Interviewer: What is the target, and where does the antibody sit?

Designer: It is ferrous iron transport protein A from Clostridiaceae. The antibody Fv is modelled against a surface that joins both ends of the target chain with a helix and nearby loops and strands. Every structure and outcome here is a computer prediction, not a measurement.

Interviewer: The target sequence is: MMPLSFVNSGEVVEIIKIVGNENFVKRLMEMGFNTGSQVKMVKNSDGNLIVGLGEGRIVLGRAMAGKVMVSN

The starting Fv is: VH: EVQLLESGGGLVQPGGSLRLSCAASGFTLSSYVMAWVRQAPGKGLEWVSLLMSGSDTSYYADSVKGRFTISRDNSKNTLFLQMNRLRVEDTAVYFCVRNRSKTSFNLALWGRGTLVTVSS VL: DIQMTQSPSTLSASVGDRVTMTCRASQTLLKRLAWYQQKPGKAPKLLIYQASTLESGIPSRFSGSGSGTEFTLTISSLQPDDVATYYCQQQGMLGTFGLGTKVEIK

Numbering runs sequentially along each chain, with HC for heavy and LC for light. What does the combination of HC T57D, HC A108G and LC G92S do?

Designer: Predicted binding is reduced, so the start remains the incumbent, our best design so far. HC Thr57 and Ala108 have no consistent target contact, and LC Gly92 only grazes target Met1. The mutant cannot be placed reliably, so its contacts offer no explanation.

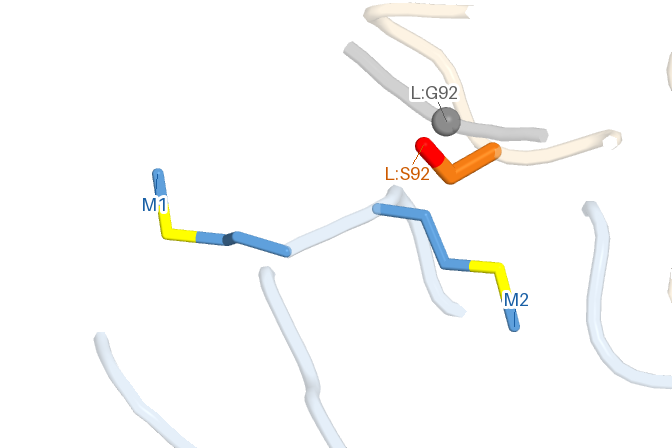
LC G92S beside target Met1 and Met2, with old side chains gray, new ones orange and target residues blue. Throughout, dashed lines are the polar contacts of just the one model drawn; only those that persist from model to model count as bonds in the text.

Interviewer: What about HC F105V alone?

Designer: The modelled interaction gets weaker. HC Phe105 in CDR-H3 rests against target Phe6, and with valine the binding arrangement becomes uncertain. Valine is probably too short to replace that hydrophobic contact.

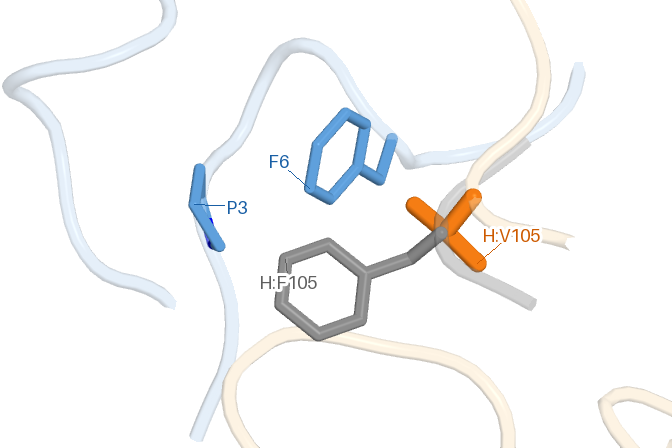
HC F105V with target Pro3 and Phe6.

Interviewer: And HC T57Q?

Designer: Predicted binding is essentially unchanged, and the incumbent stays. Glutamine reaches from CDR-H2 to target Val19, where threonine has no lasting contact, but this apparently adds little.

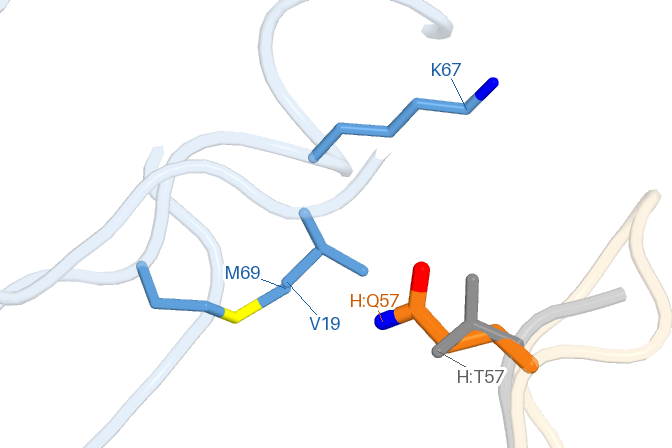
HC T57Q with target Val19, Lys67 and Met69.

Interviewer: How does a design with HC Y59H, HC K102Q and LC R32L fare?

Designer: Predicted binding is greatly reduced. In the incumbent, LC Arg32 lies against target Met2 and Asn72, forms a salt bridge with Glu11 and hydrogen-bonds to the Asn72 backbone. The HC Lys102 backbone bonds to target Arg62, while HC Tyr59 brushes target Val19 and Met69. Leucine cannot supply arginine's polar interactions, a plausible cost, but the mutant has no dependable placement and any of the mutations could contribute.

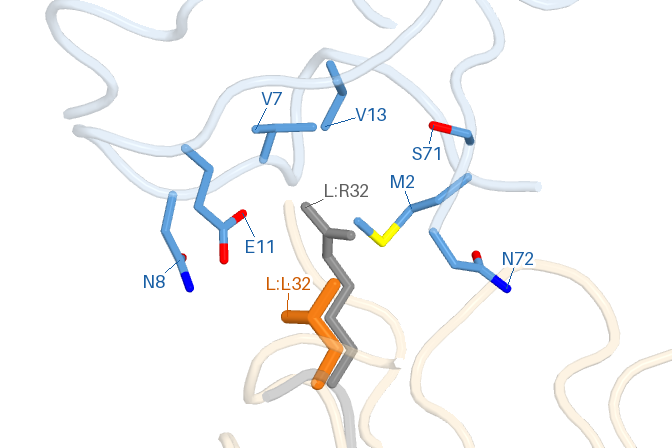
LC R32L, overlaid on the earlier design's pose, with target Met2, Glu11 and Asn72.

Interviewer: What happens with HC S104R?

Designer: The modelled interaction weakens. The serine only skims target Phe6, whereas arginine hydrogen-bonds to target Asn8. HC Leu50 and Met52 also gain contact with target Phe6, and HC Tyr59 bonds to the target Gly66 backbone. These gains do not explain the decline; extra contacts need not make a better design.

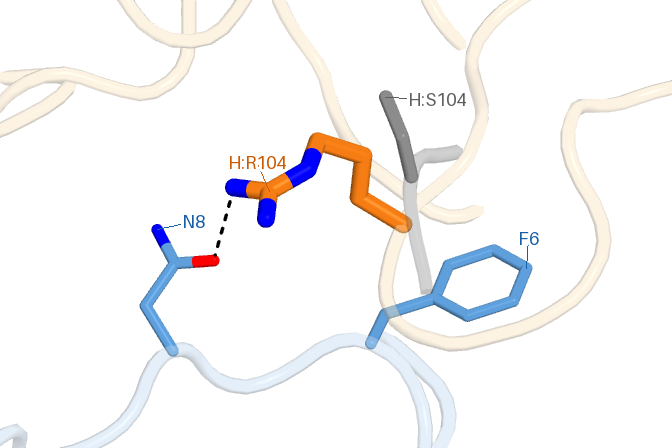
HC S104R with target Phe6 and Asn8.

Interviewer: And HC K102R paired with LC R32Y?

Designer: Predicted binding is reduced, leaving the start in place. Tyrosine cannot keep the salt bridge from LC Arg32 to target Glu11, while arginine at HC 102 could in principle keep the backbone bond to target Arg62. The complex is too uncertain to show what happens, and neither mutation is isolated.

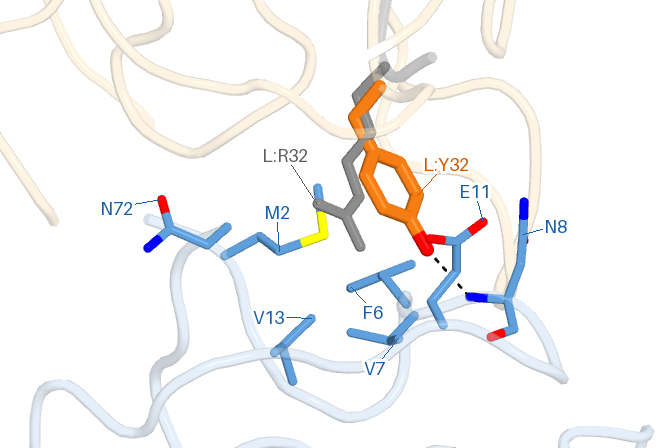
LC R32Y with target Met2, Asn8, Glu11 and Asn72.

Interviewer: What about HC G54E, LC R32Y and LC M93V?

Designer: Predicted binding is improved, and this becomes the incumbent. LC Tyr32 gives up arginine's links to target Glu11 and Asn72, keeps Met2, and settles against Asn8, hydrogen-bonding to its backbone. LC Val93 loses methionine's packing against target Met1 and Pro3 but preserves the main-chain bond to Met1. HC Glu54 just reaches target Ala63, where glycine has no stable contact.

Elsewhere, the backbones of LC Leu30 and Gln91 gain bonds to target Asn72, HC Tyr59 meets target Met1, and HC Thr103 leaves target Ser45. Since R32Y also appears in the preceding, weaker design, the accompanying mutations evidently matter.

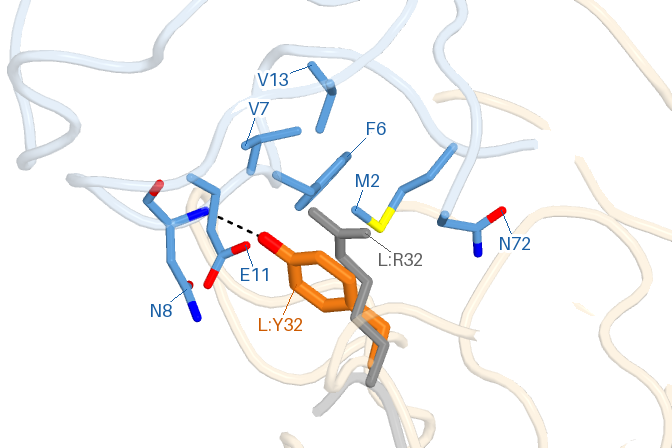
LC R32Y with target Met2, Asn8, Glu11 and Asn72.

Interviewer: From there, what do HC S101D and LC L29F do?

Designer: The modelled interaction stays about the same, so neither is kept. HC 101 grazes target Phe6 as either residue. LC Phe29 makes fuller contact with target Asn72 than leucine does, without evident benefit.

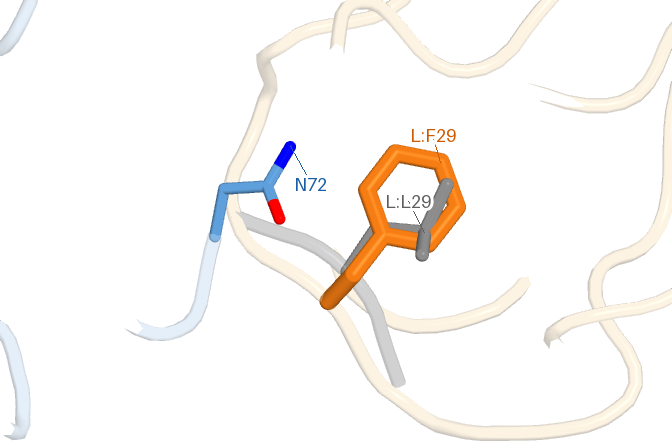
LC L29F with target Asn72.

Interviewer: And LC L30S, Y32F and V93T together?

Designer: The modelled interaction gets much weaker, with no trustworthy placement. Phenylalanine lacks the hydroxyl that probably links LC Tyr32 to the target Asn8 backbone. Serine offers target Asn72 less surface than LC Leu30 does, and threonine adds polarity at LC 93, whose backbone bonds to target Met1 in the incumbent. Any of these could contribute.

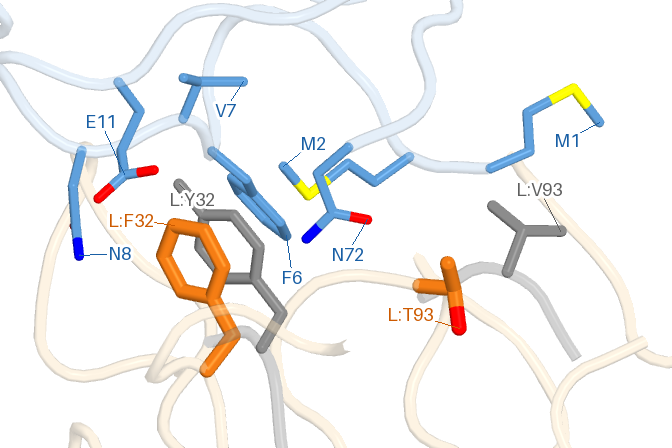
LC Y32F and V93T with target Met1, Met2, Asn8 and Asn72.

Interviewer: How about HC T57D with LC L30R?

Designer: The modelled interaction gets stronger, and both mutations enter the incumbent. HC Thr57, by now resting on target Val19, becomes an aspartate that forms a salt bridge with target Lys67. LC Arg30 keeps leucine's packing and backbone bond with target Asn72, adding a salt bridge to Glu11 and a hydrogen bond to the Val12 backbone.

Packing returns between HC Thr103 and target Ser45, and between LC Val93 and target Pro3, but HC Tyr59 loses it with target Met1 and LC Tyr32 with target Asn8. Matching charges on both chains is a likely explanation, though neither mutation earns the credit alone; T57D also occurs in an earlier, weaker combination.

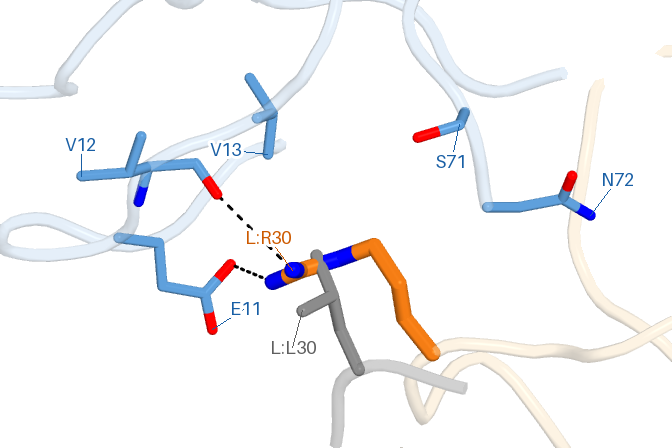
LC L30R with target Glu11, Val12 and Asn72.

Interviewer: What does HC V33W do?

Designer: It reduces predicted binding. Valine in CDR-H1 sits against target Phe6, and tryptophan extends to Pro3 and Gly66 too. However, HC Met52 trades target Pro3 for Lys67, LC Gln90 loses its bond to target Asn72, and LC Val93 loses its packing against target Met1. The bulky ring seems to disturb the surrounding fit.

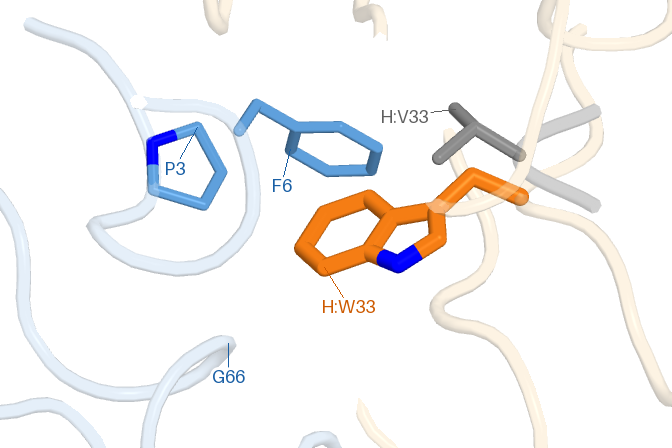
HC V33W with target Pro3, Phe6 and Gly66.

Interviewer: And HC S53Y?

Designer: Predicted binding improves, giving a new incumbent. Serine in CDR-H2 hardly reaches target Phe6. Tyrosine lies against target Phe6, Arg62 and Gly66, and hydrogen-bonds to Ser5 and the backbones of Arg62 and Gly66. A ring with a polar tip appears well suited to this space between the target's N-terminal loop and helix, where glycine leaves the backbone accessible.

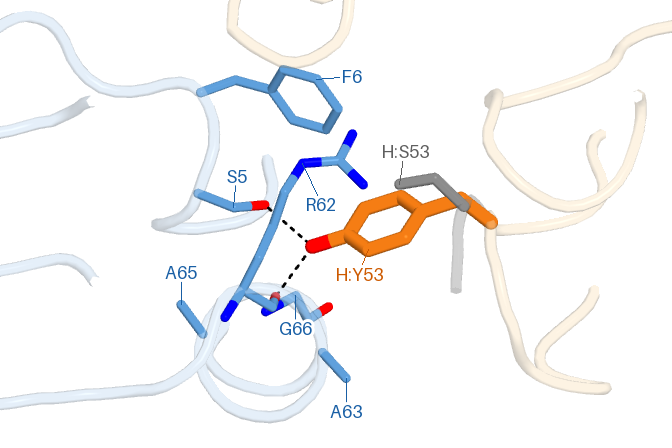
HC S53Y with target Ser5, Phe6, Arg62 and Gly66.

Interviewer: What comes of HC R100Q, LC L29I and LC G92S?

Designer: Predicted binding falls sharply. The mutated positions show little difference: HC 100 has no regular target contact, LC 29 still grazes target Asn72, and LC 92 still grazes target Met1 and Asn72. Yet HC Tyr53 loses its packing and bond with target Gly66, and HC Phe105 loses target Met2. An indirect change in loop shape is possible. G92S features in both this and an earlier weakened design, but is not isolated.

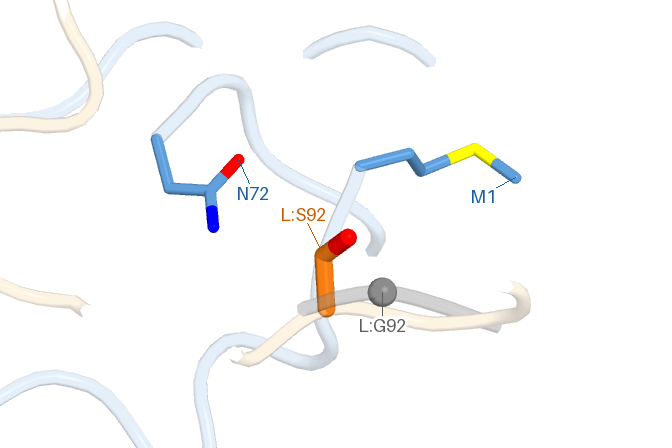
LC G92S with target Met1 and Asn72.

Interviewer: What about HC Y53P, HC K102R and LC Q91L?

Designer: The modelled interaction gets weaker. Proline at HC 53 retains none of tyrosine's contacts. HC Arg102 replaces lysine's packing against target Asp46 and Arg62 with a salt bridge to Asp46, keeping its backbone bond to Arg62. LC Leu91 preserves the backbone bond to target Asn72. Losing the tyrosine is the likeliest cause, given its benefit on its own.

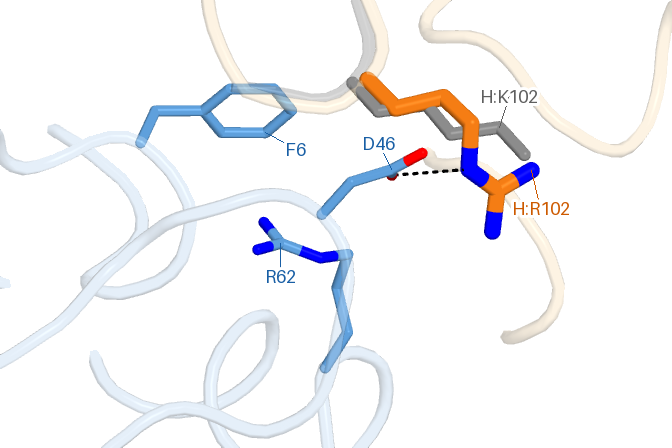
HC K102R with target Phe6, Asp46 and Arg62.

Interviewer: And HC F105L?

Designer: Predicted binding is about level, so the incumbent keeps phenylalanine. Leucine holds target Phe6 but releases Met2 and Pro3, and HC Tyr53 no longer rests on target Gly66. Meanwhile LC Lys31 meets target Asn8 and LC Tyr32 bonds to that residue's backbone, perhaps compensating. Leucine may have the reach that valine lacks, although the two appear in different backgrounds.

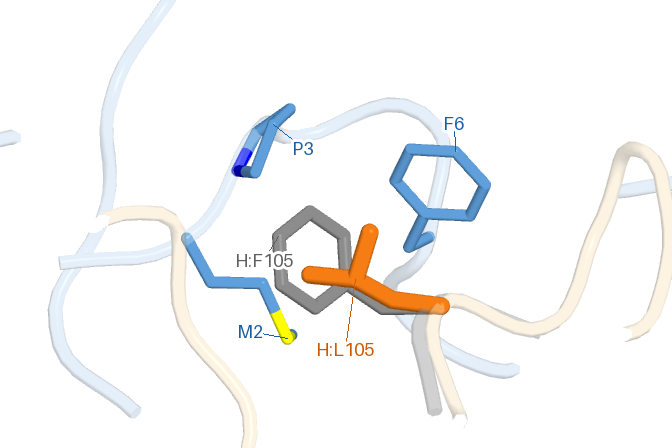
HC F105L with target Met2, Pro3 and Phe6.

Interviewer: Which design is best overall?

Designer: The one carrying HC S53Y, G54E and T57D with LC L30R, R32Y and M93V. Its predicted binding is greatly improved over the start, and its interface is modelled with confidence.

Its sequence is: VH: EVQLLESGGGLVQPGGSLRLSCAASGFTLSSYVMAWVRQAPGKGLEWVSLLMYESDDSYYADSVKGRFTISRDNSKNTLFLQMNRLRVEDTAVYFCVRNRSKTSFNLALWGRGTLVTVSS VL: DIQMTQSPSTLSASVGDRVTMTCRASQTLRKYLAWYQQKPGKAPKLLIYQASTLESGIPSRFSGSGSGTEFTLTISSLQPDDVATYYCQQQGVLGTFGLGTKVEIK

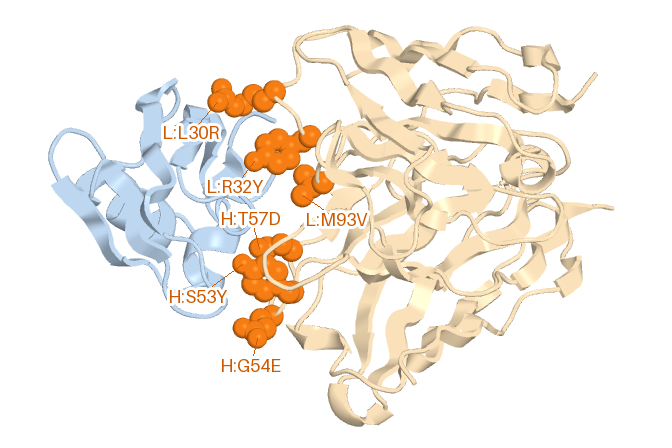
The final complex, with the target pale blue, the binder pale orange and side chains that differ from the start as orange spheres.

Interviewer: So what does this target want from a binder?

Designer: The predictions favor well-sized hydrophobic side chains around target Pro3 and Phe6: compact valine at HC 33, methionine at HC 52, and phenylalanine or leucine at HC 105. Tyrosine at HC 53, joining that patch to the helix, has the clearest individual support. Along the helix, acidic HC Asp57 pairs with target Lys67, and the HC Lys102 backbone holds target Arg62.

On the light chain, they favor basic and hydrogen-bonding side chains near target Glu11. In the best design, LC Lys31 supplies that salt bridge, LC Arg30 bonds to target Val12 and Asn72, and LC Tyr32 bonds to target Glu11 while covering Met2. The backbones of LC Gln91 and Val93 secure the target's ends, Asn72 and Met1 respectively.

The predictions argue against tryptophan at HC 33, arginine at HC 104 and valine at HC 105. More tentatively, since the evidence comes from combinations, they discourage proline at HC 53, purely hydrophobic residues at LC 32 and serine in place of LC Gly92.